The target is a dinitrogenase iron-molybdenum cofactor biosynthesis domain-containing protein from Desulfuromonas sp.

Target sequence: MKDTAQTETTYTNIAVPYYGSMARPGRGFESIYILASTCAETGIVEDTRIETWTGRSARELAAWLADKKVSGIIADGFSLALEKALNSLNIWSHQEAPGEVHDVIERHWRHMVKAA

Starting nanobody, numbered sequentially: EVQLVESGGGLVQAGGSLRLSCAASGFTFSDYAMYWYRQAPGKEREWVAAIAIDGWPIYADSVKGRFTISRDNSKNTVYLQMNSLKPEDTAVYYCNVKLPGSLGRGRDYWGQGTQVTVSS

A model of the two together, with the target as the first chain:
């Protein structure tokens, strides 16, 4: 019964830079992130928490996100160095207009559903 | 169907070594980073190491210098060489890949895990 069964996780994390609403990783890297635990099947946000990052490079940020089990990051912009580091670790990046974290994540999911 | 099958776990004395393997199928292995996580009883699953698409290895601080992640794209296999093992390394070790989902949401896939037990 369990010999070859794949263990499915119920939740995955989406990171949103926090800046009163949503921050962008412009010239520097934001140090505060909201991590939204989402159901992988439905996209519903089940929980959020705030985490602080203190590193200095795109690769360090990508590694930190990997440590937090983050599958994707939503922000109002990304440097090329950050996009490359994220892609090298299978972390997707999507640009969305700023807003409340829950609304930003919901808009993202609606856009992905419509594109399908 | 994505499948990840870990092997190589066992019982070992502190200071010993083990080599874990994860055989992957159901996706283009060379296009994706591969991850190792572990989960001790009563604790949350924690990241151990990752190997990026370009071969860049990344380690959690607790294992840096003792563990080595590697991959063989011709065998669709990722490895974790664990040296200088400590009792706190006791856990079920899981292979993981993060792939795009059917709705573009991304999804984690996990193997069944392999038990590593380090006795003092």
């Amino acid at each position: 019964m369990k010999d070859t069964a794949q263990t499915e996780t119920t939740y995955t994390n989406i990171a949103v830079p926090y800046y009163g609403s949503m921050a962008r990783p412009g010239r520097g890297f934001e140090s505060i992130y909201i991590l939204a635990s989402t159901c992988a099947e439905t996209g519903i946000v089940e929980d959020t928490r705030i985490e602080t990052w203190t590193g200095r490079s795109a690769r360090e940020l990508a590694a930190w996100l990997a440590d937090k089990k983050v599958s994707g990051i939503i922000a109002d912009g990304f440097s090329l160095a950050l996009e490359k580091a994220l892609n090298s670790l299978n972390i997707w990046s999507h640009q969305e207009a700023p807003g409340e974290v829950h609304d930003v994540i919901e808009r993202h999911w609606r856009h992905m559903v419509k594109a399908a | 169907e994505v499948q990840l099958v870990e092997s190589g776990g066992g019982l070992v004395q502190a200071g010993g070594s083990l080599r874990l393997s994860c055989a992957a199928s159901g996706f283009t292995f060379s296009d994706y980073a591969m991850y190792w996580y572990r989960q001790a009883p009563g604790k949350e699953r924690e990241w151990v190491a990752a190997i990026a698409i370009d071969g860049w290895p990344i380690y959690a601080d607790s294992v840096k210098g003792r563990f080595t992640i590697s991959r063989d794209n011709s065998k669709n296999t990722v490895y974790l060489q664990m040296n200088s093992l400590k009792p706190e390394d006791t856990a079920v070790y899981y292979c993981n890949v993060k792939l795009p989902g059917s709705l573009g949401r991304g999804r984690d896939y996990w193997g069944q895990g392999t038990q590593v037990t380090v006795s003092s």

All structures and binding outcomes here were computed, and none was measured.

The first design introduced p.Ala52Ser/p.Lys98Gly/p.Pro100Leu/p.Gly106Arg into the binder. Ala52 had rested against target Ser88, Lys98 had made a backbone hydrogen bond to target Asn90, Pro100 had lacked a steady partner, and Gly106 had grazed target Trp92. The design ranked higher and became the parent. In a shifted pose, Ser52 kept its contact, Gly98 lost its bond, Leu100 met target Trp92, and Arg106 approached the similarly charged target Lys69. New backbone bonds from binder Asp31 and Gly104 may have helped, but no single change could be credited.

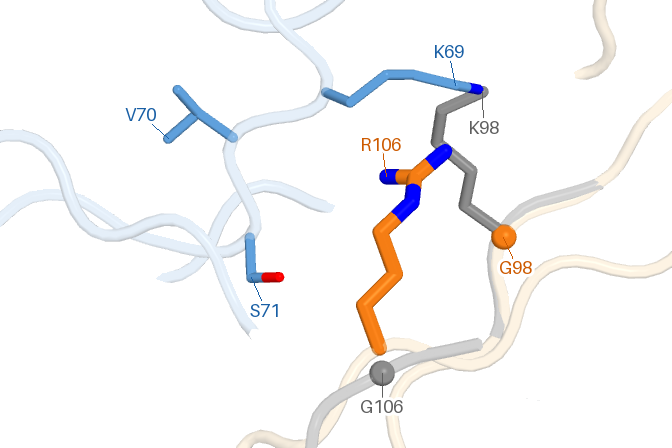
Binder changes p.Gly106Arg/p.Lys98Gly near target Lys69, Val70 and Ser71, with the old binder laid onto the new pose (old side chains gray, new orange, target blue). Here and below, any dashes link polar atoms that lie close in one sampled model; some don't hold up in repeat predictions, and the text doesn't count them.

Next, p.Asp54Gly removed a CDR2 side chain that hydrogen-bonded to target Ser88. This was predicted to weaken binding greatly, and no reliable pose emerged. Glycine may have both sacrificed the bond and loosened the loop.

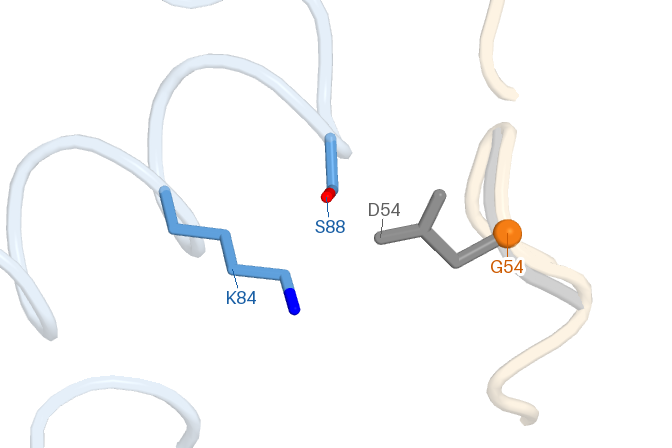
Binder p.Asp54Gly overlaid on the parent's pose, beside target Lys84 and Ser88.

In CDR3, p.Arg105Ile replaced an arginine lying against target Ala40. The modelled interface improved greatly, making this the new parent. Ile105 touched target Thr12, Ala40 and Trp109, a largely nonpolar patch that probably suited a compact hydrophobe better than a long, charged chain. Binder Ile58 also gained contact with target Arg59 and Glu60.

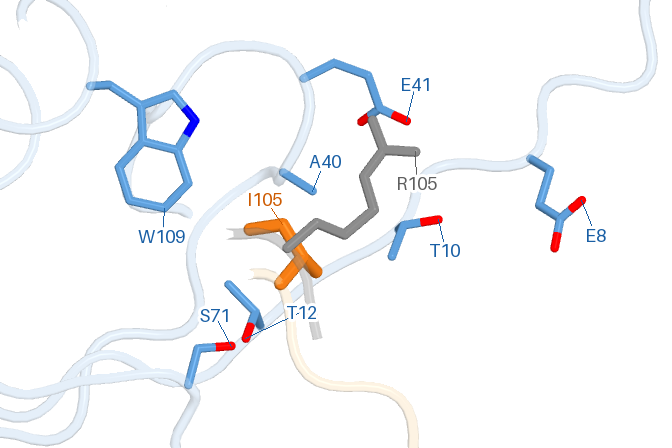
Binder p.Arg105Ile among target Thr12, Ala40, Glu41 and Trp109.

The following design combined p.Asp31Ala/p.Ile58Val/p.Arg106Leu/p.Asp108Glu. Asp31 had bonded through its backbone to target Asn90, Ile58 had touched target Arg59, Glu60 and Ala63, Arg106 had lain along target Lys69 to Ser71, and Asp108 had formed a salt bridge with that lysine. It underperformed the parent in silico. Ala31, Val58 and Glu108 preserved those contacts, but Leu106 retained only the lysine, and neighboring Gly104 and Ile105 lost contacts too. Disturbance of this CDR3 stretch was a plausible cause, though no change was isolated.

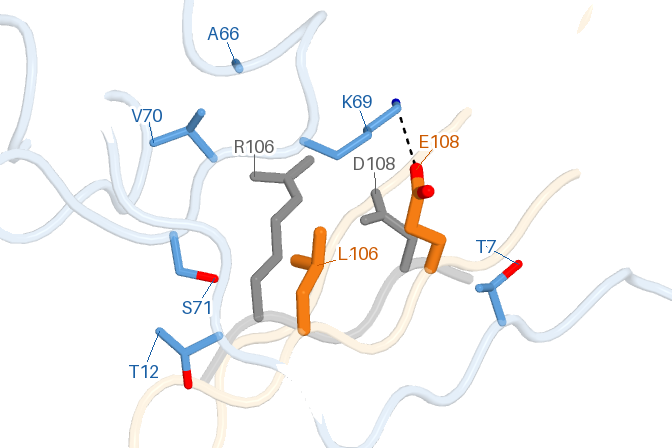
Binder p.Arg106Leu/p.Asp108Glu near target Lys69, Val70 and Ser71.

Then came p.Ala33Thr/p.Tyr35Val/p.Gly104Phe/p.Asp108Glu. In the parent, Ala33 met target Leu89 and Asn90, Tyr35 touched target Ala66, Gly104 made backbone bonds to target Ser71 and Trp92, and Asp108 paired with target Lys69. The combination ranked far lower and could not be placed with confidence. Added bulk at binder position 33 or 104 might have prevented close approach.

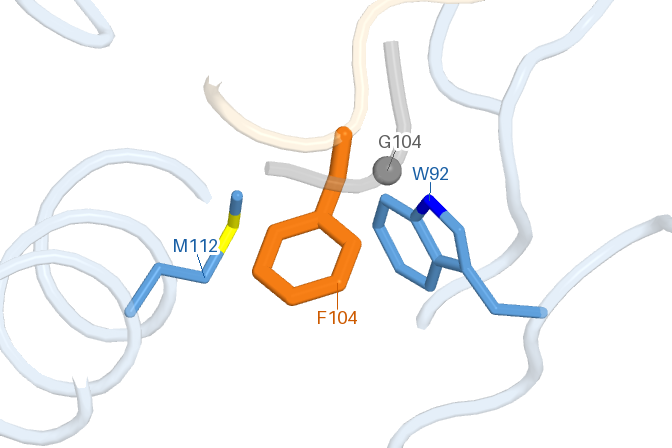
Binder p.Gly104Phe overlaid on the parent's pose, near target Trp92 and Met112.

With p.Tyr35Trp/p.Ile58Gly/p.Leu100Pro/p.Arg106Gly, the replaced residues had touched, respectively, the target's Ala66, Arg59 helix, Asn90 and Lys69 loop. The set was computed to be highly unfavorable. No dependable pose was available, but stripping side chains from separate parts of the interface may have removed too much support.

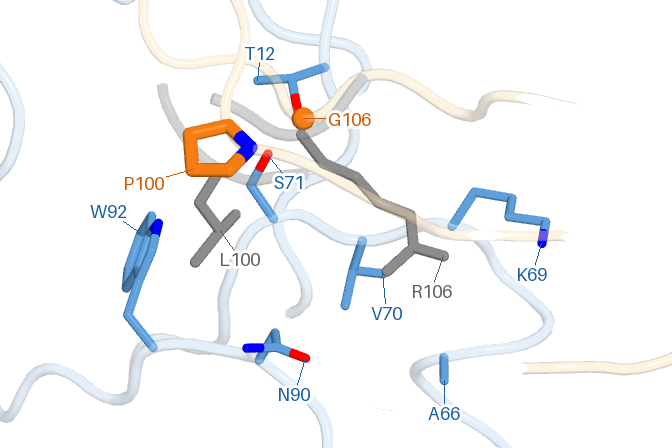
Binder p.Arg106Gly/p.Leu100Pro overlaid on the parent's pose, near target Lys69, Ser71, Asn90 and Trp92.

The change p.Asp54Asn revisited the hydrogen bond to target Ser88. It ranked about level with the parent, which was retained. Asn54 kept the bond, suggesting, alongside the glycine result, that a polar side chain mattered more here than negative charge.

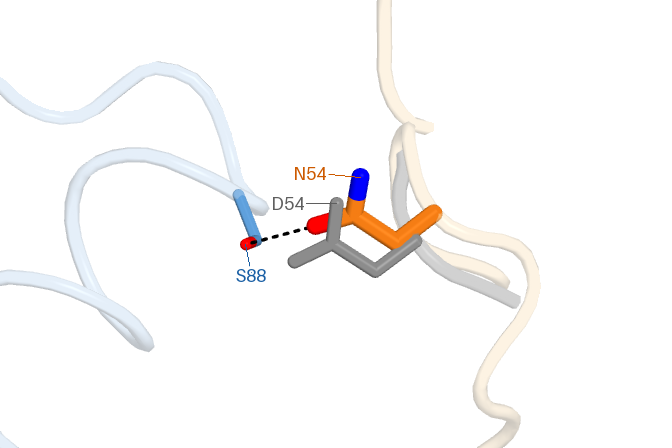
Binder p.Asp54Asn beside target Ser88.

In p.Ser102Pro, the original CDR3 serine had no lasting target contact. Predicted binding was essentially unchanged, and the parent stayed. Proline found no partner either, and the loop apparently tolerated its rigidity.

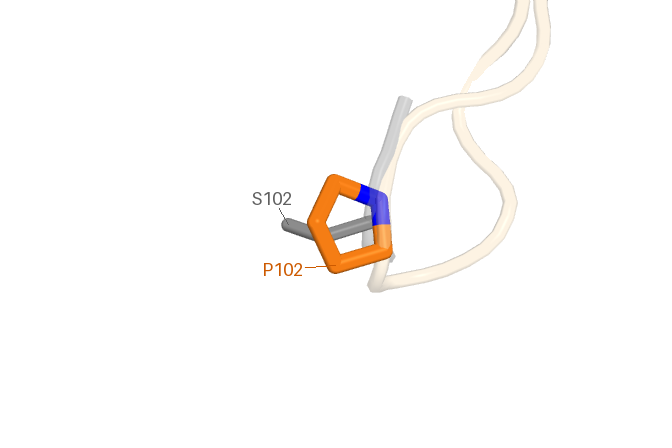
Binder p.Ser102Pro, with no target residue near enough to draw.

In CDR1, p.Tyr32Ala removed a ring resting on target Asn90. The modelled interface held about steady, and the change was not kept. Ala32 only brushed that asparagine, while binder Leu100 gained contact with target Ser71 and Trp92, perhaps compensating.

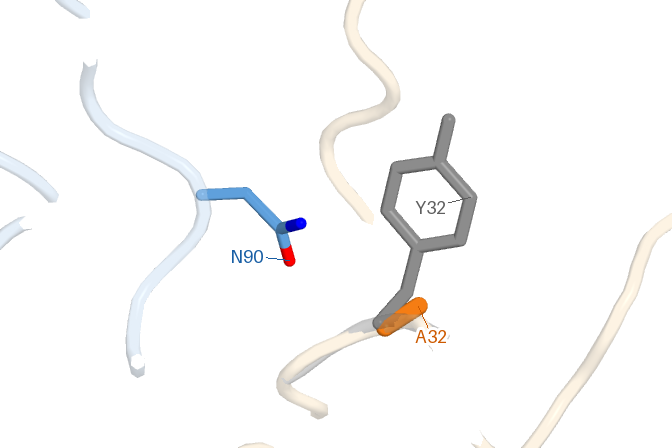
Binder p.Tyr32Ala beside target Asn90.

The change p.Pro57Thr replaced a CDR2 proline with no consistent target partner. This design outperformed the parent in silico and took its place. Thr57 had no steady partner either, so contacts did not explain the gain. A freer backbone between binder Trp56 and Ile58 was one possibility.

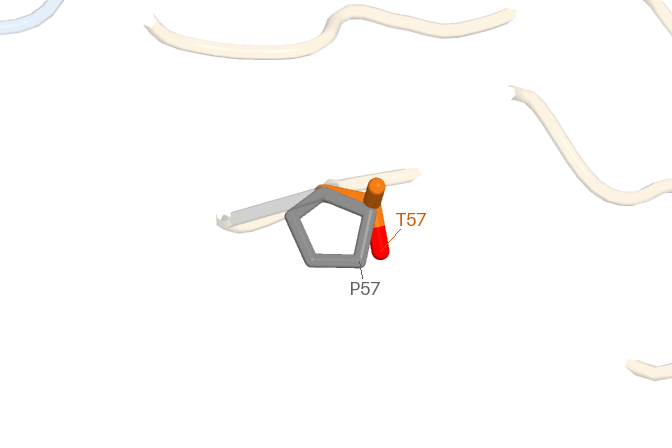
Binder p.Pro57Thr, with no target residue within drawing range.

Back in CDR3, p.Leu100Ile altered a side chain resting on target Asn90. It ranked about the same and was not kept. Ile100 preserved the contact, suggesting that either branching pattern fitted.

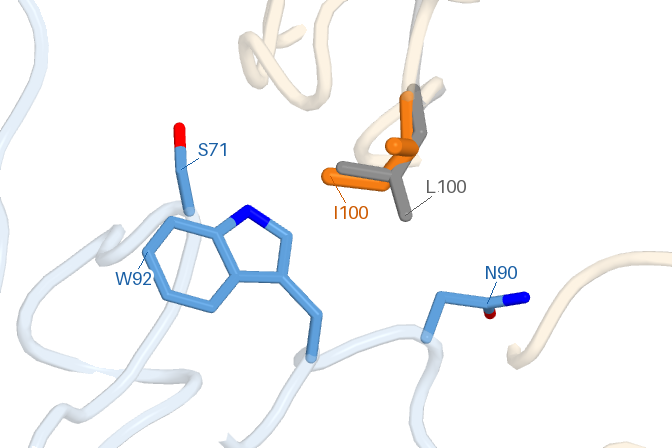
Binder p.Leu100Ile near target Ser71, Asn90 and Trp92.

Next came p.Ile53Met/p.Ile58Leu/p.Leu100Asn/p.Arg106Tyr. Ile53 had touched target Ser88 and Asn90, while the others had met the target's Arg59 helix, Asn90 and Lys69 loop, respectively. The design ranked lower and was not carried forward. The pose moved: Met53 kept a backbone bond to target Ser88, Leu58 left target Ala63, Asn100 bonded to the target backbone at Ser71 and Asn90, and Tyr106 reached target Tyr11. Binder Gly104 lost its bond to target Trp92, and Ile105 lost target Thr12 and Trp109, which may have outweighed the new bonds.

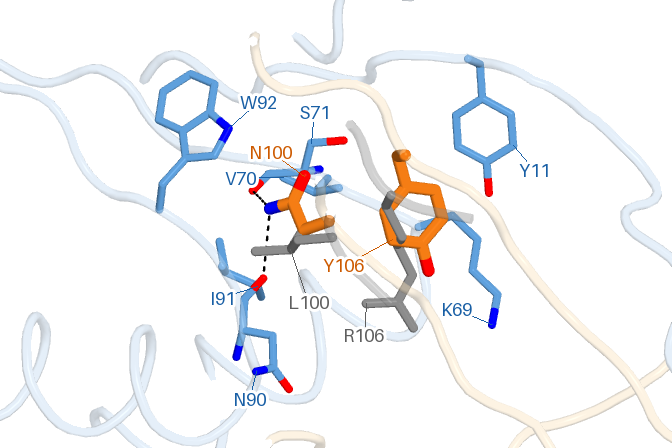
Binder p.Arg106Tyr/p.Leu100Asn near target Tyr11, Ser71 and Asn90.

With p.Ile58Trp, a large ring replaced the side chain touching target Arg59, Glu60 and Ala63. The modelled interface deteriorated sharply. Trp58 bonded to the backbone of target Arg59 and touched Ala63 and Leu89, but binder Ile53 lost target Asn90, and binder Asp54 and Trp56 lost their interactions with target Ser88. The ring probably displaced the rest of CDR2.

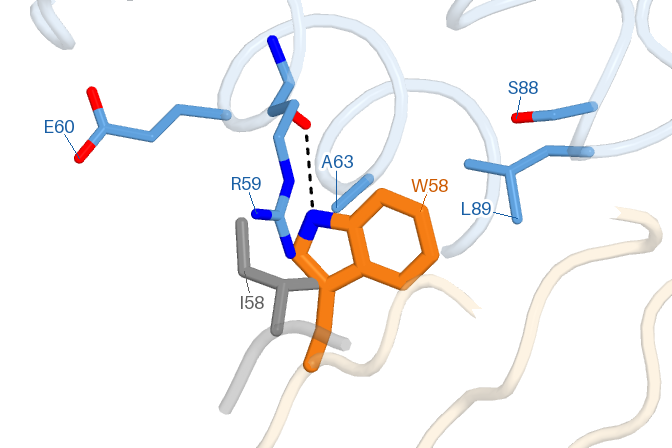
Binder p.Ile58Trp among target Arg59, Ala63, Ser88 and Leu89.

Another design carried p.Ser52Ala/p.Asn96Arg/p.Leu103Tyr/p.Ile105Lys. Ser52 had touched target Ser88, Asn96 had hydrogen-bonded to target Lys69, Leu103 had grazed target Met112, and Ile105 had occupied the nonpolar patch. Together the changes were predicted to weaken binding greatly. Arg96 bonded instead to the backbone of target Ala66, while Lys105 gained a salt bridge to target Glu41 but left Thr12 and Trp109. As with arginine, charge at 105 may have suited the patch poorly, although the other changes could have contributed.

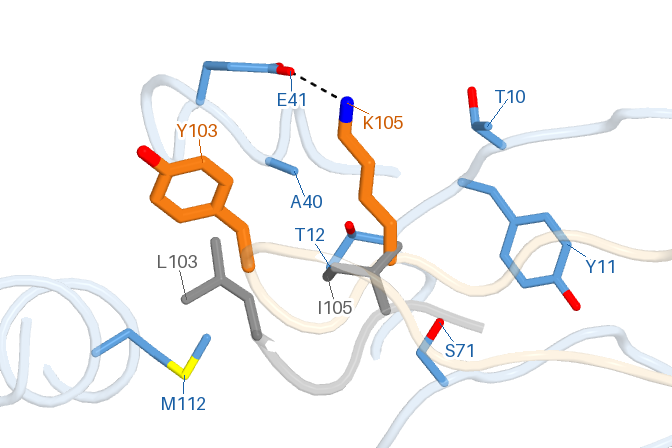
Binder p.Ile105Lys/p.Leu103Tyr near target Thr12, Ala40, Glu41 and Met112.

On its own, p.Ile105Met altered the residue against target Thr12, Ala40 and Trp109. It was computed to be roughly neutral, leaving the parent in place. Met105 kept the first two partners, consistent with nonpolar character mattering more than exact shape.

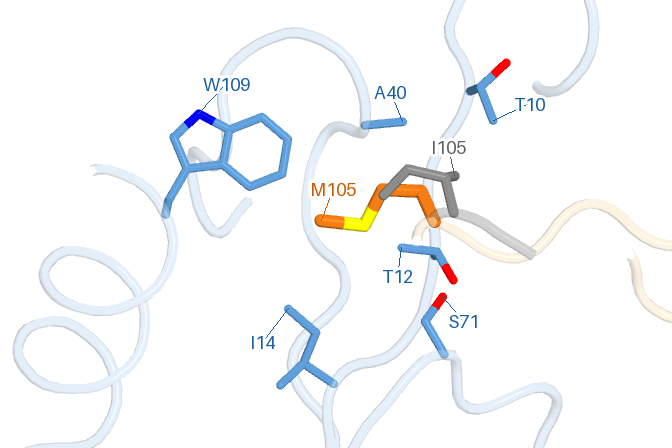
Binder p.Ile105Met near target Thr12, Ala40 and Trp109.

The change p.Trp56Phe shrank a ring spanning target Arg59, Ala85, Ser88 and Leu89. It underperformed the parent in silico. Phe56 no longer reached target Ser88, and binder Ile53 and Ile58 also lost contacts, suggesting that the broader ring helped seat CDR2.

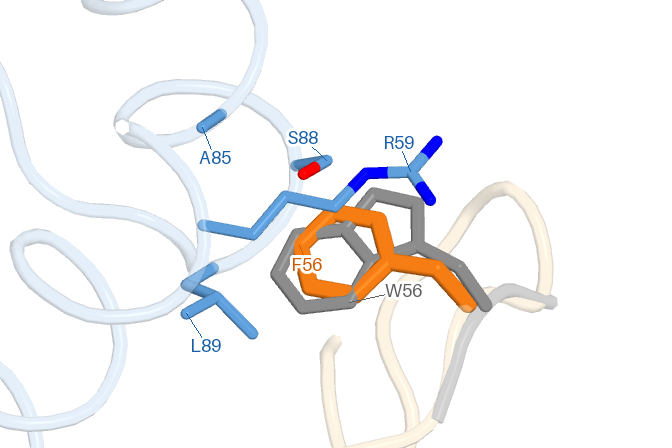
Binder p.Trp56Phe among target Arg59, Ala85, Ser88 and Leu89.

The best design overall carried p.Ala52Ser/p.Pro57Thr/p.Lys98Gly/p.Pro100Leu/p.Arg105Ile/p.Gly106Arg. It ranked far higher than the start, with a confidently predicted interface.

Final sequence: EVQLVESGGGLVQAGGSLRLSCAASGFTFSDYAMYWYRQAPGKEREWVAAISIDGWTIYADSVKGRFTISRDNSKNTVYLQMNSLKPEDTAVYYCNVGLLGSLGIRRDYWGQGTQVTVSS

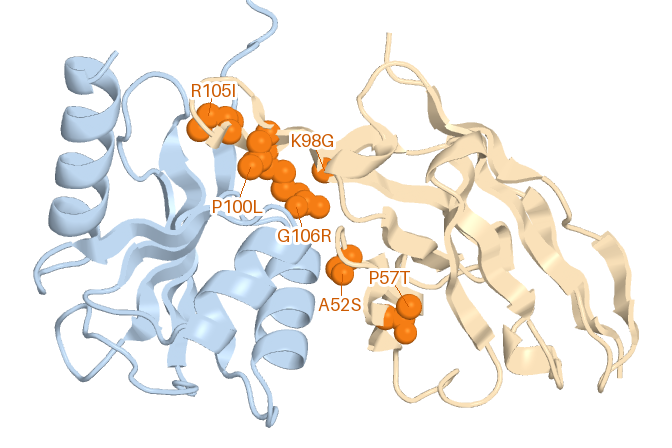
The whole final complex, with the target pale blue, the binder pale orange and side chains differing from the start as orange spheres.

The predictions favored a binder that held target Ser88 and Asn90 through the backbones of positions 31, 33 and 53, supported by a hydrogen-bonding Asp or Asn at 54, a broad Trp at 56 and a moderately sized Ile at 58. Thr was preferred to Pro at 57. In CDR3 they favored nonpolar Ile or Met at 105, against target Thr12 and Ala40. Binder Gly104 bonded to target Trp92, and binder Asn96, Arg106 and Asp108 surrounded target Lys69, though none of these was tested alone. The predictions disfavored Gly at 54, Phe at 56, Trp at 58, a long positive side chain at 105, and combinations that pulled CDR3 from the nonpolar patch.